The target is a fimbrial-type adhesion domain-containing protein from Acinetobacter, possibly a single domain of it.

Target sequence: MKKLTLATLSTFASTLASTNVFAVDGTLTVNGVITDQTCTLRAEENSILSGLKDLTVSLPTLPKSTFTPSNREPFIMGFNIYLRDATGSDFCDIATRRAFRGIHLSAISPAHLDAEDKTLLVNTSGASVANPVFIQFYTVDSVPVDFSASWADQAKSTVQHLSNHTFVYYRVQYASKTGIVDAQNVNAKINYTLMYN

Starting sequence of the 89-residue minibinder: SIELDLDDELEKLIFNLMKANADIYVSKGNKEEKRKEHRKRKKELKEELRKRGIDEEVVDLIAWYVVVILGGLYLKKVVEKMKKEEEEN

The two are predicted to dock like this:
């Protein structure tokens, strides 16, 4: 009467070495965001900033005597800019608000920036040739905005979230290179782009 | 809602940032030294908040609040004091 003894070889599975049949040279990562395309910028209520999508900063009228060689930046104001839906009345969806990384501020053209200092916006409305006034923006960290810089290199204010509000803070000012200015109307324009992940 | 427990160390850092912010607005001459001081004081406050285990998004929000809200109120008081001193001289 034969007895068959079964020896299991399932323990030899422990000798399976992991072999790399393929070499991986690196990884390609794809990132992206699907956003609500209806978001716009809205001015803070009761601030020097006004408007929806097309925003206007209204600086006060100053006597030219306010500028001196020792006081070349005599007026500075700050304001918040809010991310809103297209109507300005409601919040963007939460995914879009959380993807928002800030605003890229750029010159309309090279002629809108000072030839030597790209933080200076040229007055395009009756500027004095000899003694012009410029406009500058500063971040919440008091770092000047270079309007010729790419998004990656441009100084920018951190996006803030409080309740459902999403916003950034900037400072704006008059500037003189010398502290001597002539009487002039002041108008300066820039483009902006909403930046997302 | 965000609540922050204040001790003497944190109050000093908050005041230093508020003052550094106001100094940019009211100073005459080269404002860049005042801007450097403001950046230094903001960094110091943010570092202390991080040491206390506060999440980075909340650290940024507190720093914004100190600069914009508290700093704005403090600046108003500084300007009012300067106007009174000018009237007395």
């Amino acid at each position: 009467m034969k007895k068959l003894t079964l020896a299991t070889l399932s323990t030899f599975a422990s000798t399976l070495a992991s072999t790399n049949v393929f070499a991986v040279d690196g990884t390609l990562t794809v990132n992206g965001v699907i956003t609500d395309q209806t978001c716009t910028l809205r001015a803070e209520e009761n601030s020097i900033l006004s408007g929806l999508k097309d925003l206007t900063v209204s600086l006060p009228t100053l006597p030219k005597s306010t500028f001196t060689p020792s006081n070349r930046e005599p007026f500075i104001m700050g304001f918040n800019i809010y991310l809103r839906d297209a109507t300005g009345s409601d919040f963007c969806d939460i995914a879009t608000r959380r993807a928002f990384r800030g605003i890229h501020l750029s010159a309309i053209s090279p002629a809108h920036l000072d030839a030597e200092d790209k933080t200076l916006l040229v007055n395009t409305s009756g500027a004095s040739v000899a003694n012009p006034v410029f406009i500058q923006f500063y971040t919440v960290d008091s770092v000047p905005v270079d309007f010729s810089a790419s998004w990656a290199d441009q100084a920018k204010s951190t996006v803030q979230h409080l309740s459902n509000h999403t916003f950034v803070y900037y400072r704006v000012q008059y500037a003189s290179k010398t502290g001597i200015v002539d009487a002039q109307n002041v108008n300066a324009k820039i483009n902006y782009t909403l930046m997302y992940n | 809602s965000i609540e922050l427990d204040l001790d003497d160390e944190l109050e000093k850092l908050i005041f230093n940032l508020m003052k550094a912010n106001a100094d940019i607005y009211v100073s005459k001459g080269n404002k860049e030294e005042k801007r450097k001081e403001h950046r230094k004081r903001k960094k110091e406050l943010k570092e202390e908040l991080r040491k206390r285990g506060i999440d980075e998004e909340v650290v940024d929000l507190i720093a914004w609040y100190v600069v914009v809200i508290l700093g704005g109120l403090y600046l108003k008081k500084v300007v009012e004091k300067m106007k009174k001193e000018e009237e007395e001289n």

The site on the target spans strands carrying Ile76, Asn80, Tyr138, Gln160, Phe167, Tyr169 and Arg171, loops carrying Ser70, Glu73, Asp141 and Ser142, and a helix carrying Arg98. All structures here are computed models, and all outcomes are predictions rather than measurements. Each variant is made from the template, the best design so far, and its edits carry forward only if it improves on that design.

The first variant combines I24V and R39G. Binder Ile24, in helix 1, grazes target Ile76 and Ser142, while Arg39, in helix 2, rests against target Asp141 and hydrogen-bonds to the Ser142 backbone. Once both edits are introduced, the predicted interaction weakens greatly, and no reliable pose emerges. Glycine removes the arginine side chain and may loosen the helix, though either edit could be responsible.

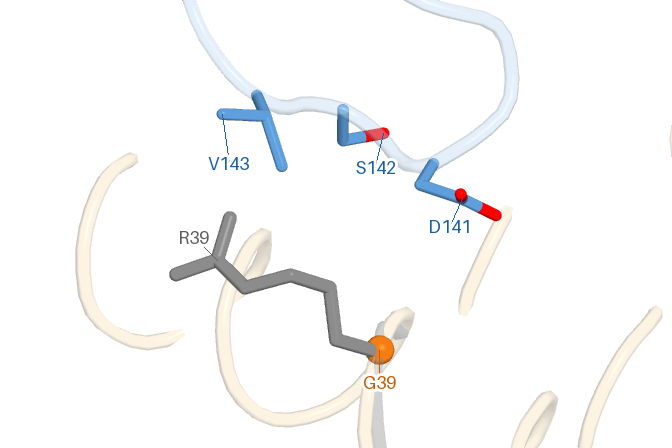
R39G laid onto the template's pose, with the old side chain gray, the new residue orange, and target Asp141, Ser142 and Val143 blue. Dashes in these pictures mark polar contacts in a single prediction; the text counts only contacts that most of the models share.

K31M replaces a helix 2 lysine lying against target Glu73 and Ile76. The computed consequence for complex formation is a large loss, with no dependable placement. Methionine keeps a long, flexible chain, so the missing ingredient is probably the positive charge beside Glu73.

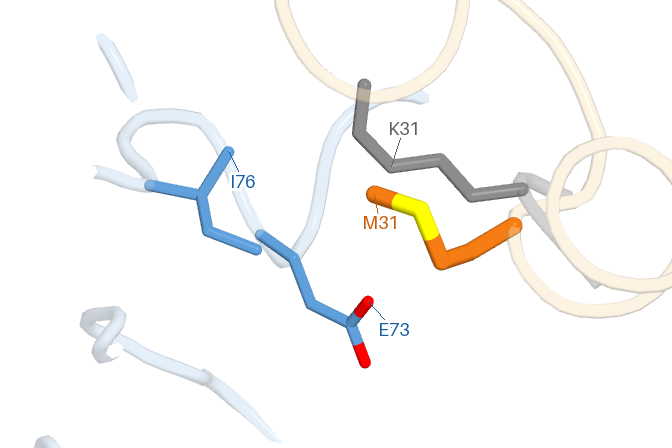
K31M with target Glu73 and Ile76.

R39E comes with E57D. Binder Arg39 meets target Asp141 and Ser142, and Glu57, in helix 3, forms a salt bridge with target Arg98. The variant is modelled as a severely compromised binder, without a settled pose. Glutamate may repel Asp141, and the shorter aspartate may fall short of Arg98, but the effects cannot be separated.

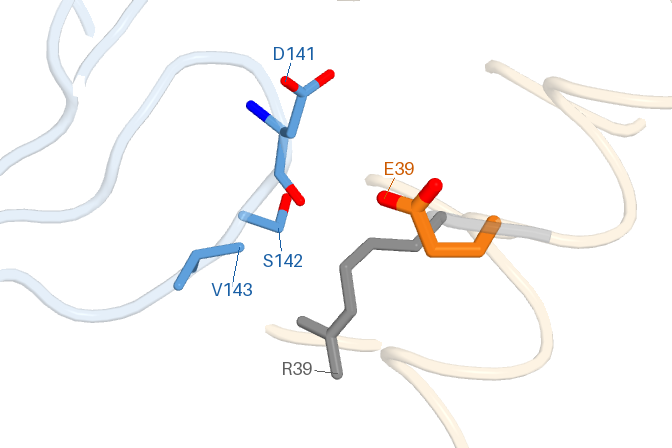
R39E with target Asp141, Ser142 and Val143.

K28R alters a binder loop lysine that only brushes target Ser70. The edit leaves predicted binding about as it is. Arginine makes faint contact with target Ser70 and Asn71, and presumably offers little new at this peripheral position.

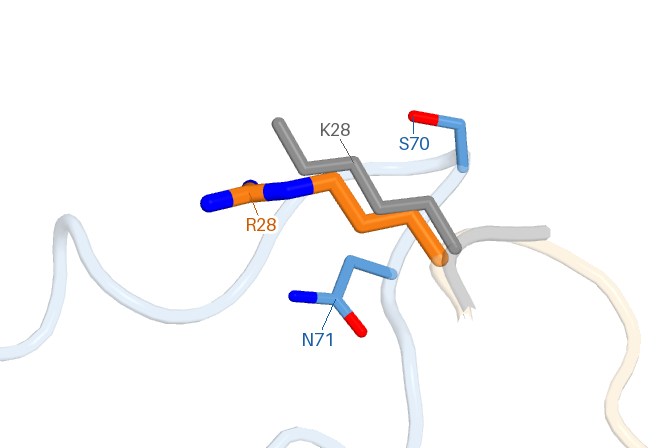
K28R with target Ser70 and Asn71.

W64H replaces a helix 3 tryptophan that hydrogen-bonds to target Asn80 and lies against Gln160 and Phe167. With histidine in place, the modelled interaction weakens sharply. The smaller ring still meets Gln160 and Phe167 but loses the hydrogen bond, while binder Asp60 and Leu61 lose their contacts with target Thr158 and Gln160. The large indole seems to seat this whole stretch of helix.

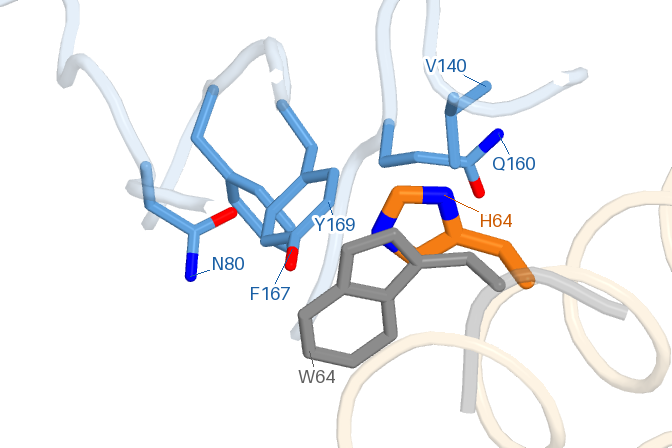
W64H with target Asn80, Gln160, Phe167 and Tyr169.

L61Q changes a helix 3 leucine that touches target Gln160 and Leu162 and hydrogen-bonds to Gln160 through its backbone. The predicted result is little difference. Glutamine only skims target Gln160 and His161, and the binder's contacts with target Arg98 and Thr158 disappear. A new hydrogen bond from binder Tyr25 to target Tyr169 may compensate.

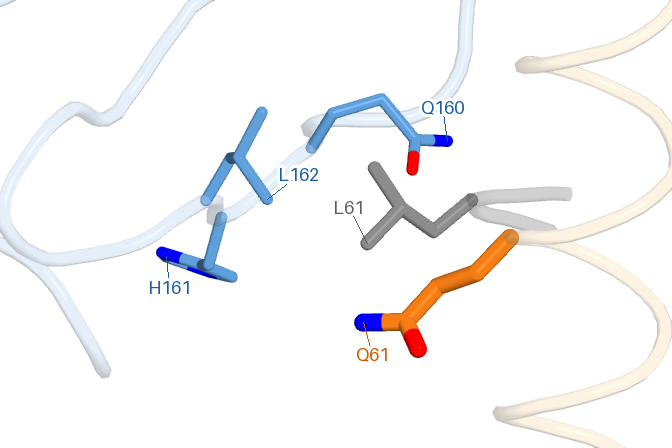
L61Q with target Gln160, His161 and Leu162.

G29N and L61Y alter a loop glycine, which shares a backbone hydrogen bond with target Ser70, and the same leucine. This variant is predicted to be a much poorer binder. Asn29 touches Ser70 without that bond, and the Arg98 and Thr158 contacts vanish. Tyr61 and the binder's N-terminus instead engage the target's N-terminal segment around Leu6. Either the altered loop or the bulky ring could be at fault.

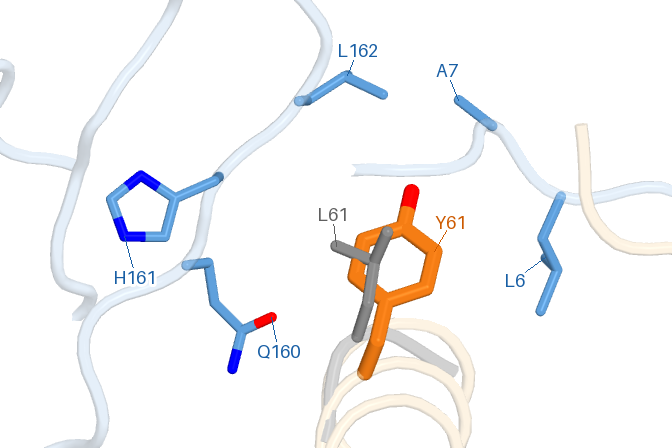
L61Y with target Leu6, Ala7, Gln160 and Leu162.

R35K is paired with R39E, both in helix 2. Binder Arg35 forms a salt bridge with target Glu73, hydrogen-bonds to Tyr138 and Gln173, and touches Ser142, which Arg39 also contacts. The edits greatly weaken computed binding and leave no credible pose. Lysine keeps the charge but probably cannot reproduce arginine's hydrogen-bond network, although the charge reversal at 39 might suffice alone.

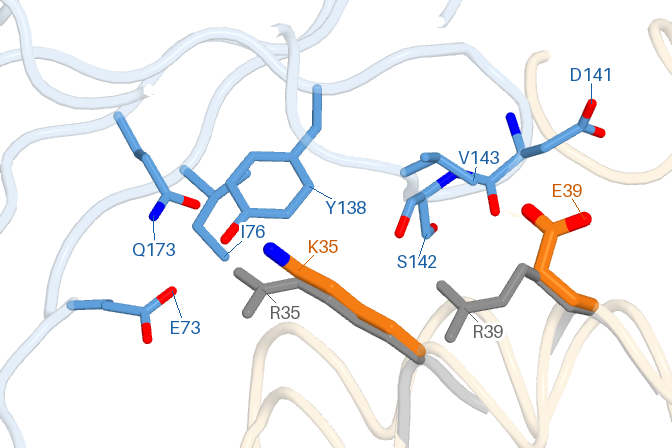
R35K and R39E laid onto the template's pose, with target Glu73, Tyr138, Asp141, Ser142 and Gln173.

V67T and V68M sit in helix 3, where Val67 lightly touches target Val140 and Arg171, and Val68 leans on target Tyr169. After both edits, the predicted interaction persists essentially unaltered. Thr67 still grazes Arg171, and Met68 reaches target Asn80 as well as Tyr169, while binder Lys42 loses its packing against target Asp141. There appears to be room for a longer side chain, but no net reward.

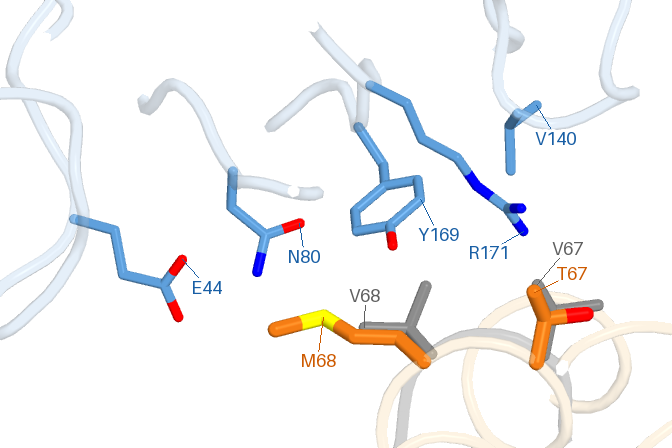
V67T and V68M with target Asn80, Val140, Tyr169 and Arg171.

K28T and G29S change both binder loop residues facing target Ser70. The expected effect on complex formation is a loss. Thr28 brushes target Ser70 and Asn71, and Ser29 stays near Ser70 without the backbone hydrogen bond. Both replacements of Gly29 lose this bond, suggesting that it needs a backbone shape glycine adopts most easily.

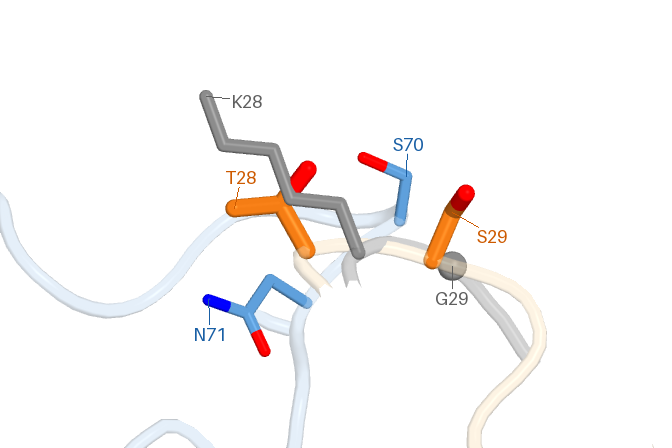
K28T and G29S with target Ser70 and Asn71.

N21W and E57I replace a helix 1 asparagine that hydrogen-bonds to target Arg171 and the glutamate paired with target Arg98. The variant is computed to be a far weaker binder and cannot be placed with confidence. Two polar partners become hydrophobic, and tryptophan may crowd Arg171, but neither edit is tested alone.

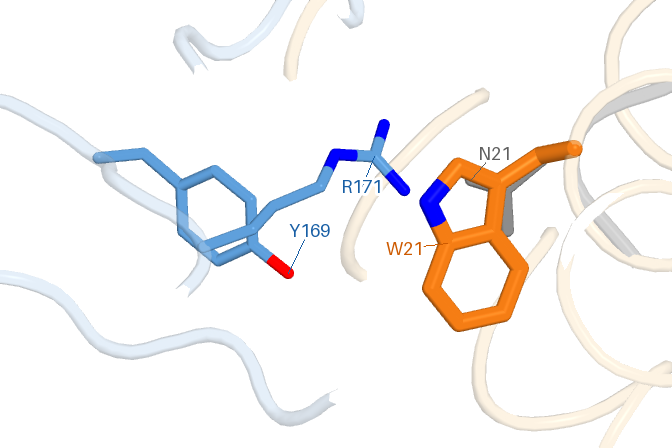
N21W laid onto the template's pose, with target Tyr169 and Arg171.

H38F comes with I69V. Binder His38, in helix 2, lies against target Asp141 and hydrogen-bonds to Ser142, whereas Ile69, in helix 3, has no steady target contact. Together the edits greatly strengthen predicted binding, and both enter the template. Phe38 covers Asp141 and Ser142, the pose shifts, and binder Lys42 and Leu61 lose their packing against target Asp141 and Gln160, respectively. Either edit may help the helices settle differently; the contacts alone do not explain the gain.

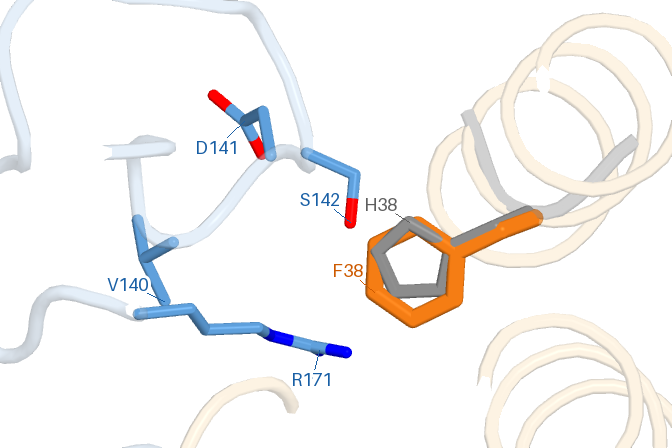
H38F with target Val140, Asp141, Ser142 and Arg171.

K42Y replaces a helix 2 lysine that forms a salt bridge with target Asp141. Once tyrosine is introduced, the modelled interaction strengthens, and the edit joins the template. Tyr42 rests against Asp141 and the pose shifts again, with binder Arg35 and Arg39 giving up their packing on Ser142 and Asp141, respectively. A broad ring may suit this target loop better than a flexible ion pair that competes with water.

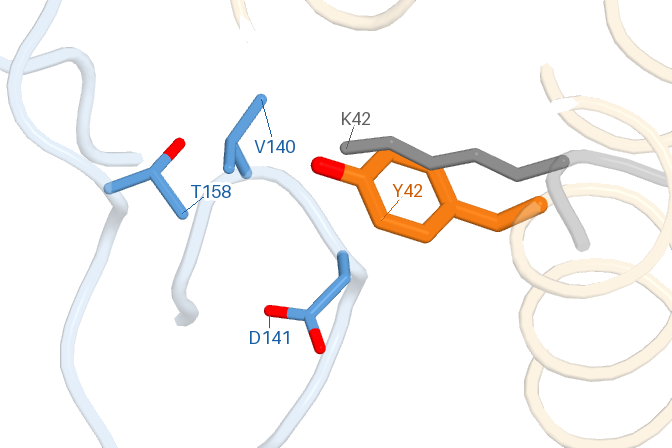
K42Y with target Val140, Asp141 and Thr158.

R39D changes the arginine that now touches target Val143 while still hydrogen-bonding to the Ser142 backbone. The predicted consequence is a large loss. Asp39 sits close to target Asp141, where the like charges probably repel. Every variant lacking Arg39 fares badly, including the one with glycine, so the arginine's own contacts likely matter too.

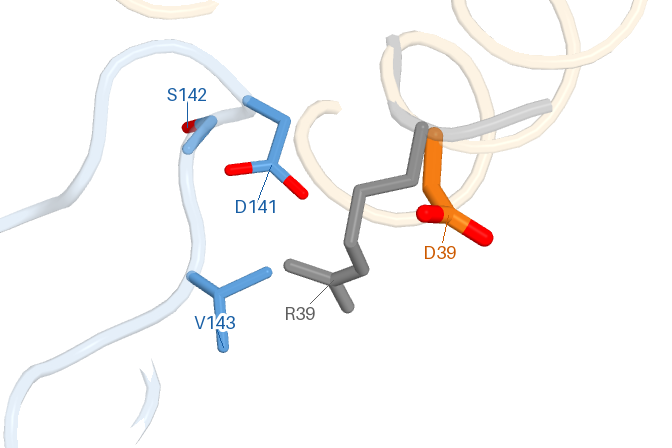
R39D with target Asp141, Ser142 and Val143.

D60N neutralizes a helix 3 aspartate lying against target Thr158. The variant is modelled as roughly equivalent to the template. Asn60 keeps the same contact, which apparently does not depend on charge.

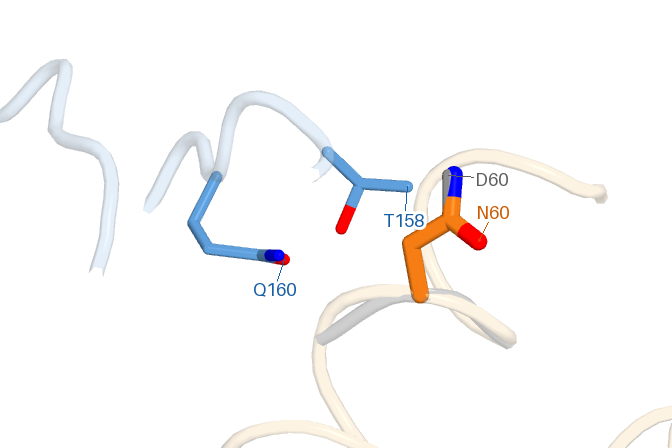
D60N with target Thr158 and Gln160.

F38R and E57S replace the ring over target Asp141 and Ser142 and the glutamate that pairs with target Arg98 and now also touches His161. The edits weaken predicted binding drastically, and no trustworthy pose remains. Arginine may be unwelcome near target Arg171, or the loss of the glutamate may be costly.

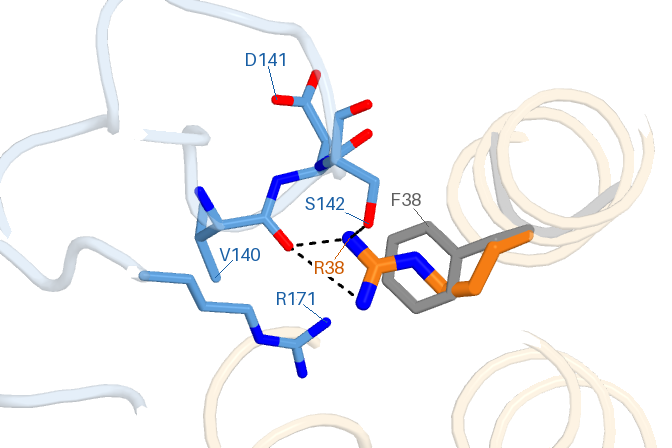
F38R with target Asp141, Ser142 and Arg171.

F38D alone replaces that same ring over target Asp141 and Ser142. With aspartate introduced, the computed interaction stays about the same, so the template keeps Phe38. Asp38 touches and hydrogen-bonds to Ser142, binder Arg35 and Arg39 gain packing there, and Tyr42 reaches target Val140. These contacts may offset the lost ring, and they caution against explaining the earlier gain by hydrophobicity alone.

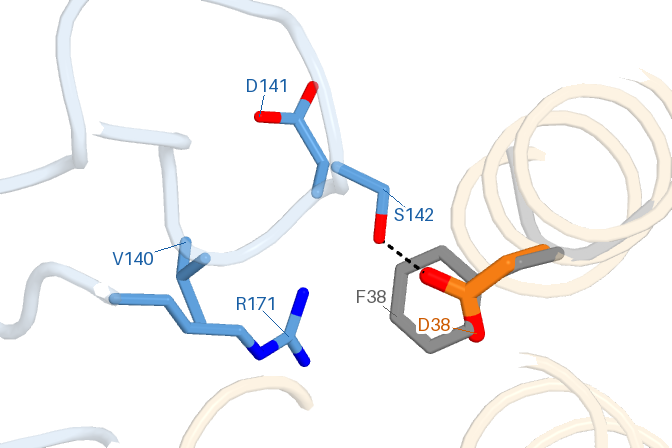
F38D with target Val140, Asp141 and Ser142.

The best design overall carries H38F, K42Y and I69V, and is predicted to bind far better than the start.

Final sequence: SIELDLDDELEKLIFNLMKANADIYVSKGNKEEKRKEFRKRYKELKEELRKRGIDEEVVDLIAWYVVVVLGGLYLKKVVEKMKKEEEEN

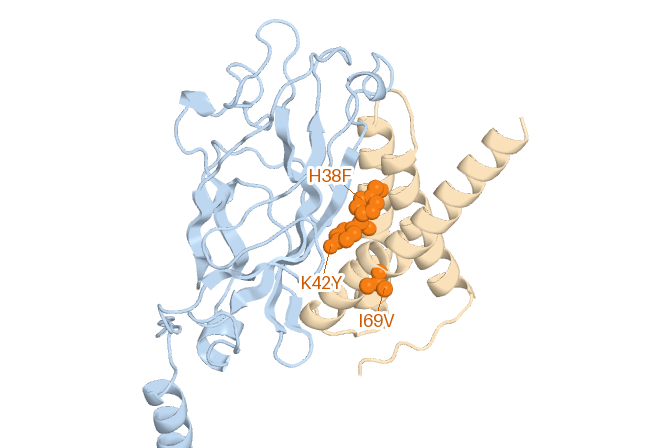
The final complex, with the target pale blue, the binder pale orange, and the side chains changed by H38F, K42Y and I69V as orange spheres.

The predictions favor a binder whose helix 2 brings positive side chains to the target's acidic loops: Lys31 and Arg35 by target Glu73, and Arg39 by target Asp141 and Ser142. The evidence is most direct for Lys31 and Arg39. At binder position 42, however, tyrosine is preferred to lysine. Position 38 accepts phenylalanine or aspartate, both tested alongside Val69.

Across the target's strands, the models favor a large aromatic at binder position 64, where tryptophan meets target Asn80, Gln160, Phe167 and Tyr169. The best design also retains binder Asn21 and Tyr25 as hydrogen-bond partners for target Arg171, Gly29 for the backbone bond to target Ser70, and Glu57 opposite target Arg98, although one variant loses that salt bridge at no apparent cost. Binder positions 28, 60, 61, 67 and 68 tolerate some substitution. The predictions argue against an acid at 39, methionine at 31 and a smaller ring at 64 and, less directly, against replacing Gly29 or placing tryptophan at 21 or arginine at 38.